# Editing a minibinder against a LuxR-related regulator

The target is a LuxR C-terminal-related transcriptional regulator from Enterobacteriaceae, possibly just one domain of it. All structures and outcomes here are computed, and none comes from a binding measurement.

Target sequence: MRKPQASLYEIPFSSEDIKRYTDGERFLMNVIFLSDNYYLCVGTSRARFNVTFVEGMKEVDTLCDLPSSSTCVVAIEHNVLRNEAIKHLKKRGCRYIVLLNEIEQGCYVKINGTVYSSLHFNIKRLRRLLHFLHSLKQSHFTRREYDVLKLSHLENNKIARALQLSEKTTSTYRVKIQEKLNMRAKNMLAMHRIKSVIVDQRFESGSG

Starting design, a 69-residue minibinder: NIEEFIDEPSLDDFSYFLLKVQEFFENLESNGVDPEEIKKLRKKIDKKIVKKVDKLVEEEEEEEEEEEE

Predicted starting complex, target first:
């Protein structure tokens, strides 16, 4: 039997840590929420976030002017806009998390210094996640897991052939990737979208 | 304890509700509904969304105050 959403990440927070955060963080946290989802923007603007409704590259390009002290939530579903937003935030040195529909509610994962969590959230949990962002333990892909992830736009047999692995071994790596990411959607479309977020982001980091 | 932080039992009414409203309007667009009718409906729904979200935020704030006592 498989543990589909068992996380490999450490749980860094106690009830006392959460209470301390709540007691000390009643004041405003200047967080910028970026989304191409209109209703998510409308609703989130009521919860004391500075919200930017992203309709295209015009809004994404304004991120190059952000102060490095800024904290951002990236809730952009369009792959190109999301990846360009992340690129700007990394270049500016901003703190950020990325919200993805493919990650299970109540879960997160930190990979290569970037925190990914679920687009299915409430405000209290989101603010707590942002507060403890640097305390979260990082997960790592092995080289083979990363190799499989890079090809996740392909069917399993083609991945296996390209990496000179059996299809069974390739499938095992896919399952390990899905478990590390706490994925709720595990089909090829979900894997392709996750590849786009994580692999494209890694290339941008390597260029610096 | 991250699981306690994240696993609070609830429908996540905040984002789940908003995502469903967005999906509803995207379906209207893909089905070719008149853009002007969609615009009228958006204006009406936006006010209801704001009212519901304001209640949810107030409820979260009230829960936090009770926990501190």
């Amino acid at each position: 039997m498989r543990k589909p959403q068992a996380s490999l990440y450490e749980i860094p927070f106690s009830s006392e840590d959460i209470k301390r955060y709540t007691d000390g963080e009643r004041f405003l946290m200047n967080v910028i929420f970026l989304s191409d989802n209109y209703y998510l923007c409308v609703g989130t603007s009521r919860a004391r976030f500075n919200v930017t409704f992203v309709e295209g590259m015009k809004e994404v390009d304004t991120l190059c002017d952000l102060p490095s002290s800024s904290t951002c939530v990236v809730a952009i579903e369009h792959n190109v806009l999301r990846n360009e937003a992340i690129k700007h935030l990394k270049k500016r040195g901003c703190r950020y998390i990325v919200l993805l529909n493919e990650i299970e509610q109540g879960c997160y994962v930190k990979i290569n210094g970037t925190v990914y969590s679920s687009l299915h959230f409430n405000i209290k949990r989101l603010r707590r996640l942002l507060h403890f962002l640097h305390s979260l333990k990082q997960s790592h892909f092995t080289r083979r897991e990363y190799d499989v992830l890079k090809l996740s736009h392909l069917e399993n047999n083609k991945i296996a052939r390209a990496l000179q692995l059996s299809e069974k071994t390739t499938s095992t790596y896919r399952v390990k990737i899905q478990e590390k990411l706490n994925m709720r959607a595990k089909n090829m479309l979900a894997m392709h979208r996750i590849k786009s977020v994580i692999v494209d982001q890694r290339f941008e980091s390597g260029s610096g | 304890n991250i699981e306690e932080f994240i696993d609070e039992p609830s429908l996540d009414d905040f984002s789940y509700f908003l995502l469903k409203v967005q999906e509803f309007f995207e379906n209207l667009e893909s089905n070719g509904v008149d853009p002007e009718e969609i615009k009228k409906l958006r204006k009406k729904i936006d006010k209801k969304i704001v009212k519901k979200v304001d209640k949810l935020v107030e409820e979260e704030e009230e829960e936090e105050e009770e926990e501190e006592e």

The target's site combines a helical stretch from Y38 to A47, the loop from L119 to N122, and helical I123, K124 and R127. The binder faces it mainly with its second and third helices. Each trial edits the best design so far, called the parent sequence. Residues belong to the binder unless assigned to the target.

## Trial 1: L19F + I45N + D46T

Q: What does L19F + I45N + D46T do?

A: Predicted binding is much weaker, so the parent sequence stays. In helix 2, F19 extends leucine's contact with target L119 to target N37 and H120. In helix 3, position 45 has no steady contact either way, but T46 loses aspartate's hydrogen bonds to target Y38 and Y39. The binder shifts, and I49 leaves target Y39. Losing hold of these tyrosines may outweigh the new contacts.

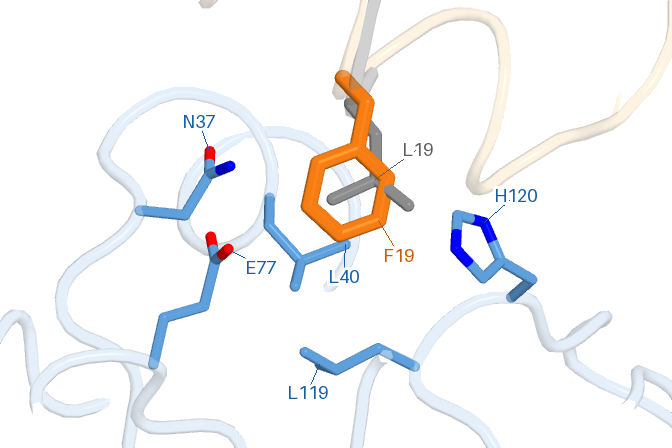
L19F near target N37, L119 and H120, with the old side chain gray, the new one orange and target residues blue. Only one of the repeated predictions is pictured each time, with dashes for its possible hydrogen bonds; the text goes by what most predictions agree on, which may be fewer bonds.

## Trial 2: I2L + R42I + D54Y

Q: How does I2L + R42I + D54Y fare?

A: The modelled interaction gets far weaker, with no reliable placement of the binder, and the edits are dropped. I2 had no steady contact. In helix 3, R42 hydrogen-bonded to target Y39 and D54 formed a salt bridge with target R46. Isoleucine cannot supply that side-chain bond and tyrosine lacks the charge, so either loss could contribute.

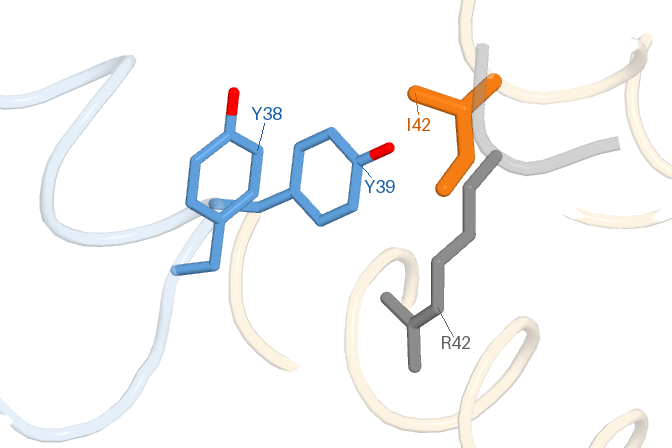
R42I beside target Y38 and Y39.

## Trial 3: I2A + D12N

Q: What follows from I2A + D12N?

A: Predicted binding is about the same, and the parent sequence stands. Position 2 stays off the target. Loop residue D12 only grazed target Q105, F121 and N122, and neutral N12 makes no steady contact, so there was apparently little to lose.

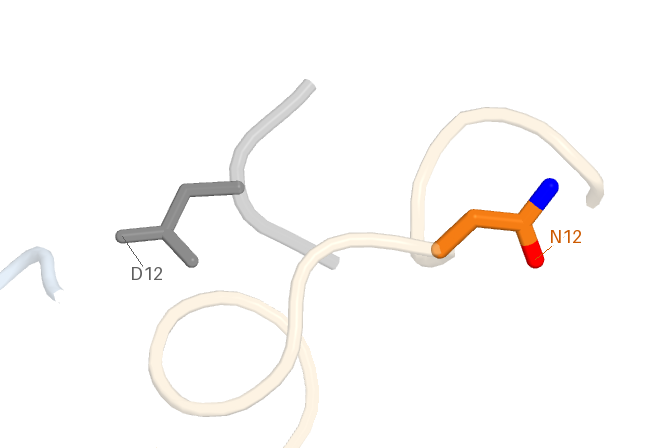
D12N, with the old binder overlaid on the new pose.

## Trial 4: I6A + E65P

Q: What is the effect of I6A + E65P?

A: The modelled interaction holds level, and neither edit is kept. Neither position has a steady target contact, before or after. Proline can disrupt a helix, and the pose does shift, with E67 losing its salt bridge to target K124. That bridge seems dispensable.

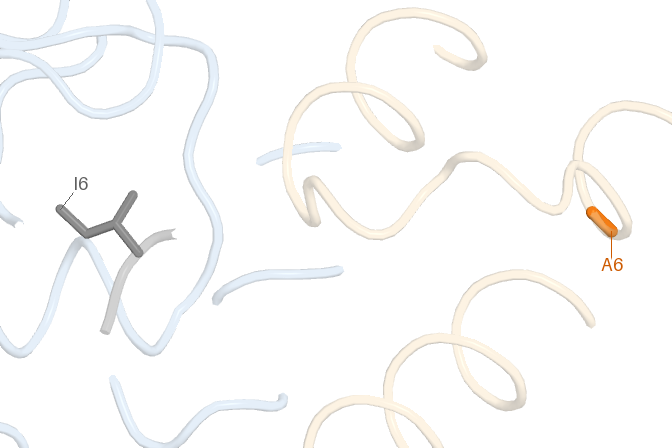
I6A, with the old binder superimposed on the new pose.

## Trial 5: S15W + D46F

Q: Where does S15W + D46F lead?

A: Predicted binding is far weaker, and both edits are discarded. S15, in helix 2, hydrogen-bonded to the backbone of target L119 and F121. W15 instead rests against target F121 and I123, while F46 trades the tyrosine hydrogen bonds for contact with target V42. The binder moves, and F14 loses target G43, T44 and F121. Bulky rings probably fit poorly where small polar groups bonded, though their effects cannot be separated.

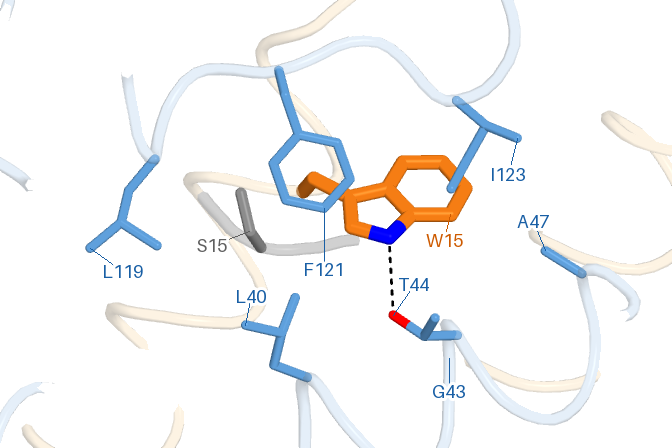
S15W among target L40, L119, F121 and I123.

## Trial 6: L18A + E68A

Q: What happens with L18A + E68A?

A: The modelled interaction gets much weaker, leaving the parent sequence in place. L18, in helix 2, lay against target Y39, L40 and G43. The smaller alanine no longer reaches target G43, the pose shifts, and Q22 loses its hold on target Y39. E68A removes a like-charge encounter with target D23, which should if anything help, so lost leucine packing is the likelier cause.

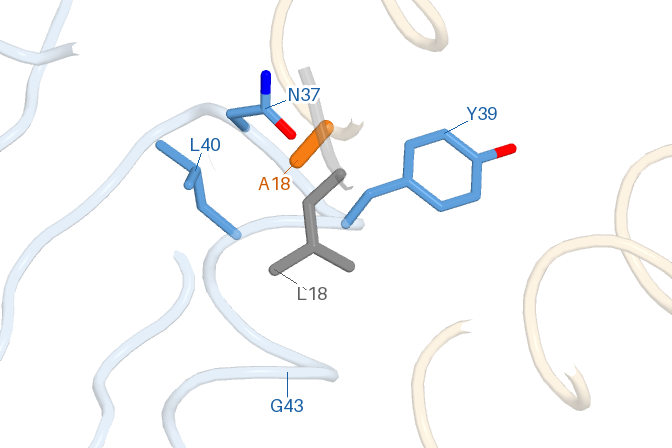
L18A beside target Y39, L40 and G43.

## Trial 7: F5W + I6Q

Q: What does F5W + I6Q change?

A: Predicted binding hardly moves, so neither edit is adopted. These helix 1 positions make no steady target contact, which may be why a larger ring and a polar side chain are tolerated.

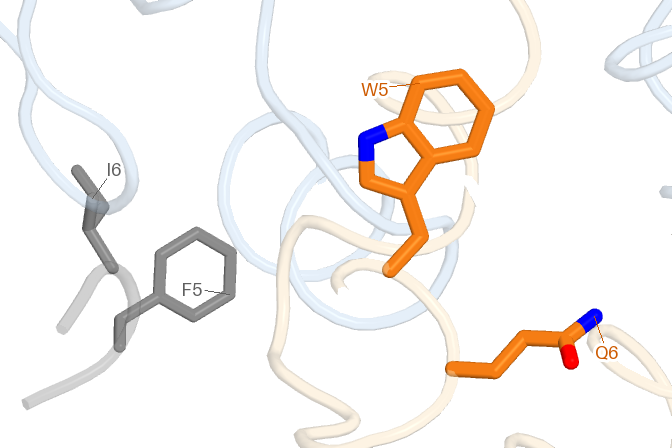
F5W and I6Q, with the old binder overlaid on the new pose.

## Trial 8: D7E + L18K + L19W

Q: How does the design respond to D7E + L18K + L19W?

A: Predicted binding is far weaker, no dependable pose emerges, and the edits are dropped. D7 was off the interface. Lysine brings a charge to where L18 nestled against target Y39 and L40, and tryptophan adds bulk where L19 met target L119. Either could spoil this hydrophobic fit.

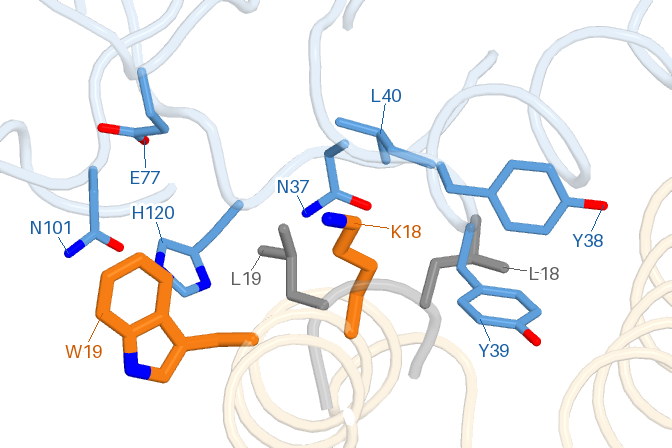
L18K and L19W laid onto the earlier pose, near target N37, Y39, L40 and H120.

## Trial 9: L11P + V53S

Q: What comes of L11P + V53S?

A: The modelled interaction gets stronger, and this becomes the parent sequence. S53, in helix 3, keeps valine's contacts with target G43 and R46. Loop position 11 has no steady contact, but nearby D13 now meets target H120 and F121, and F14 gains a backbone hydrogen bond with target F121. Proline may steady the loop, or the smaller serine may ease the fit; neither was tried alone.

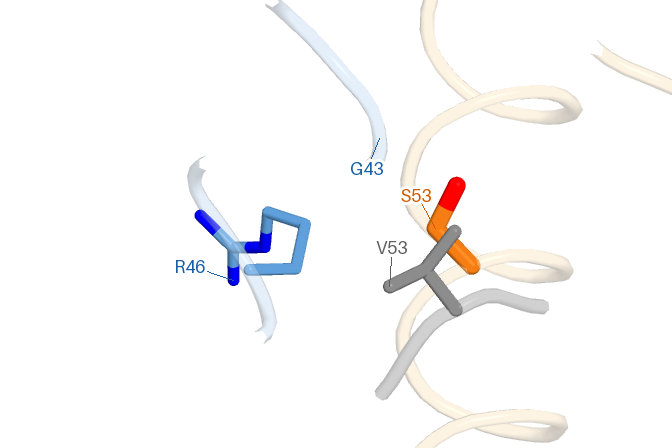
V53S beside target G43 and R46.

## Trial 10: L19P + F25A + E61I

Q: How does L19P + F25A + E61I turn out?

A: Predicted binding is much weaker, with no trustworthy pose, so the parent sequence remains. L19 touched target L119 and H120, F25 lay against target Y39, and E61 formed a salt bridge with target R48. The edits put proline inside helix 2, remove a ring and erase a charge, and any of these could be costly.

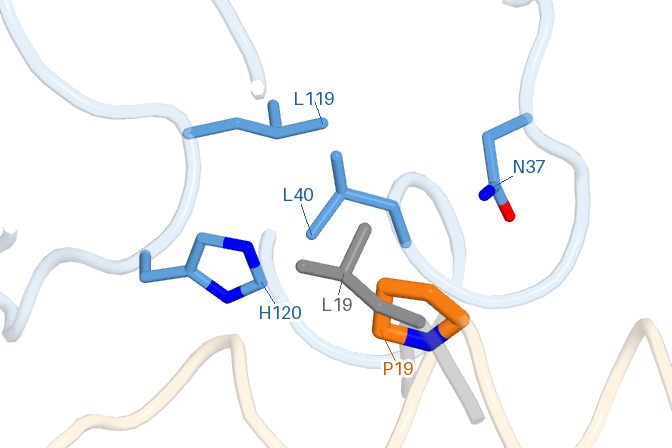
L19P near target N37, L119 and H120.

## Trial 11: N31D + I49V

Q: What is the result of N31D + I49V?

A: Predicted binding is stronger, and both edits carry forward. Position 31 stays off the target, while V49 in helix 3 keeps isoleucine's contacts with target Y39 and V42. D46 gains hydrogen bonds to target Y38 and Y39, although R42 stops leaning on the latter. The shorter valine may let D46 settle closer, but the added charge at 31 could also matter.

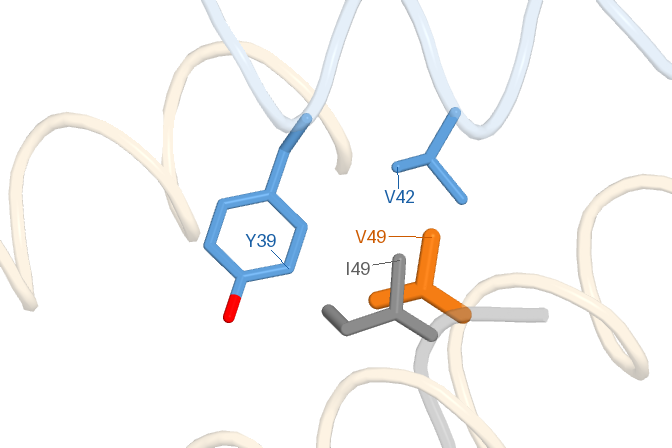
I49V beside target Y39 and V42.

## Trial 12: E8N + E60M

Q: What does E8N + E60M do?

A: The modelled interaction is essentially unchanged, and the edits are not kept. Position 8 makes no steady contact. E60, in helix 3, hydrogen-bonded to the backbone of target I123 and K124. Methionine lies against those residues instead, so nonpolar packing may offset the lost bonds.

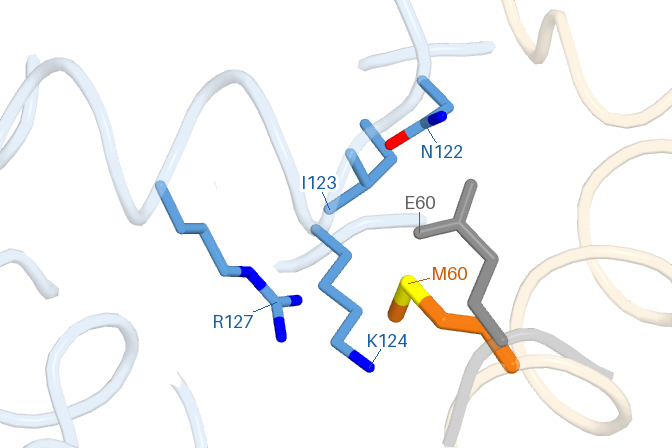
E60M near target N122, I123 and K124.

## Trial 13: D12E + E60M

Q: How does D12E + E60M fare?

A: Predicted binding stays level, and so the parent sequence is retained. D12 only brushed target N122, whereas the longer E12 forms a salt bridge with target R125. M60 again swaps hydrogen bonds for packing against target I123. An exposed salt bridge may add little because water competes for both charges.

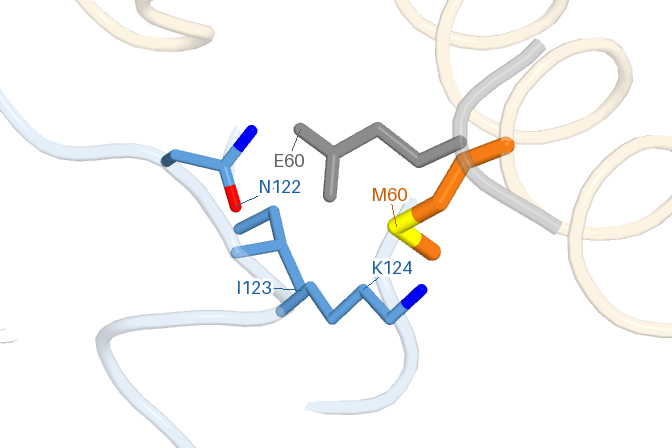
E60M beside target N122, I123 and K124.

## Trial 14: N1S + D12E

Q: What follows from N1S + D12E?

A: The modelled interaction is much as before, and neither edit is adopted. Position 1 has no steady contact, and E12 merely grazes target N122, as aspartate did. Extra length evidently does not guarantee glutamate a partner.

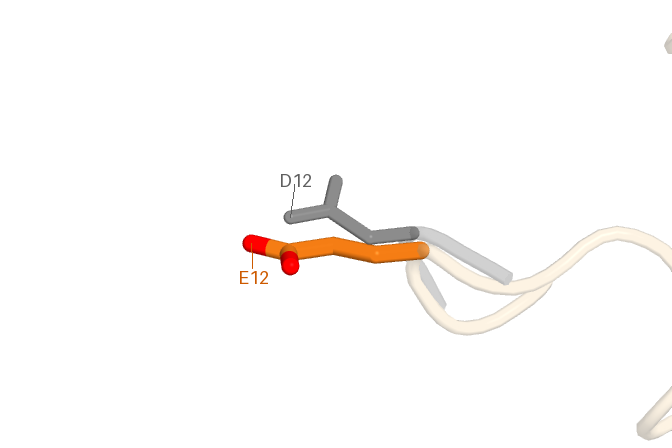
D12E, with no target residue close enough to draw.

## Trial 15: D12E + E59Q + E60M

Q: What happens with D12E + E59Q + E60M?

A: Predicted binding shows no real change, and the parent sequence stands. E12 pairs with target R125, and M60 lies against target I123 and K124. Position 59 has no steady contact, and neutralizing it adds nothing evident to trial 13.

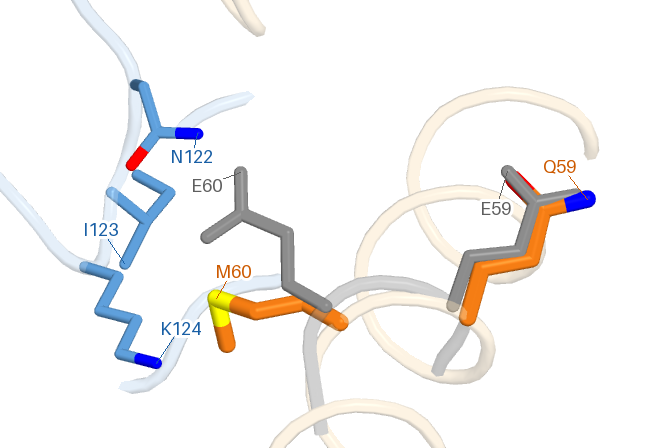
E60M and E59Q near target N122, I123 and K124.

## Trial 16: P9A + D12E + E60M

Q: Where does P9A + D12E + E60M lead?

A: The modelled interaction gets stronger, and all three edits enter the parent sequence. E12 now hydrogen-bonds to target Y9 and N122 and makes a backbone-mediated bond with target Q105. M60 rests against target I123 and K124, while the D13 and F14 contacts gained in trial 9 disappear. Only P9A separates this design from trial 13, so it seems to make the difference in this combination. A9 has no steady contact, but removing proline may free the loop to rearrange.

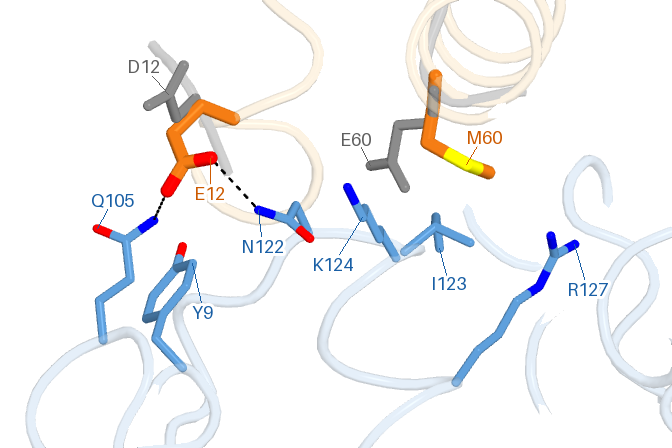
E60M and D12E with target Y9, Q105, N122, I123 and K124.

## Trial 17: N1S + E12D

Q: What is the effect of N1S + E12D?

A: Predicted binding is about the same, so the parent sequence stays. Position 1 remains off the target. The shorter D12 keeps the hydrogen bond to target N122 but loses those to target Y9 and Q105, which suggests that they alone do not explain trial 16.

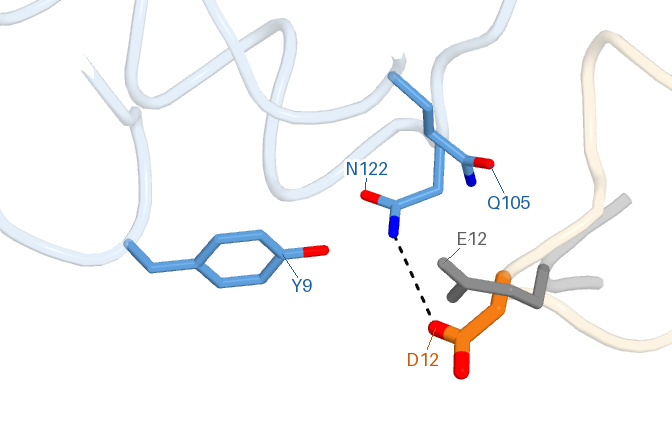
E12D near target Y9, Q105 and N122.

## Trial 18: L18I + M60I

Q: What comes of L18I + M60I?

A: The modelled interaction gets weaker, and the edits are dropped. I18 still meets target Y39, L40 and G43, and I60 still meets target I123 and K124, so the contacts do not explain the result. Isoleucine branches close to the backbone and may suit either helical position less well.

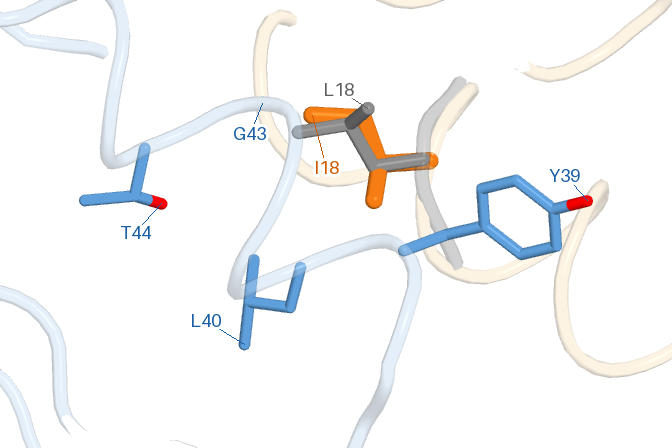
L18I beside target Y39, L40, G43 and T44.

## The final design

The best design is that of trial 16, carrying P9A + L11P + D12E + N31D + I49V + V53S + E60M. Its predicted binding is much stronger than the starting design's, and its interface is modelled with confidence.

Final sequence: NIEEFIDEASPEDFSYFLLKVQEFFENLESDGVDPEEIKKLRKKIDKKVVKKSDKLVEEMEEEEEEEEE

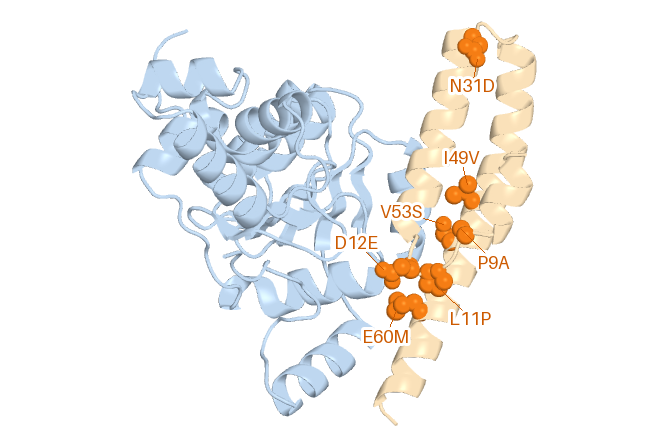
The final complex, with the target pale blue, the binder pale orange and side chains that differ from the start as orange spheres.

## What this target wants

The predictions favor a hydrophobic face on helix 2: F14 against target G43, T44 and I123, L18 against target Y39 and L40, L19 against target L119, and V21 and F25 against target Y39. Polar side chains complete the fit, with small S15 bonding to the target's loop backbone, Q22 to the backbone of target Y38 and Y39, and D46 to those same tyrosines.

Along helix 3, they favor compact V49 and S53, with acidic D54 and E61 facing target R46 and R48. Position 60 accepts glutamate or methionine, and position 12 either acid. The loop combination of A9 and P11 is favored, while the helix 1 edits in trials 3, 4 and 7 make little difference.

Edits were always combined, so the cautions are inferences. The predictions argue against large rings at 15, 19 or 46, proline within helix 2, shrinking, charging or reshaping L18, and stripping away the polar partners of target Y38, Y39 and R46.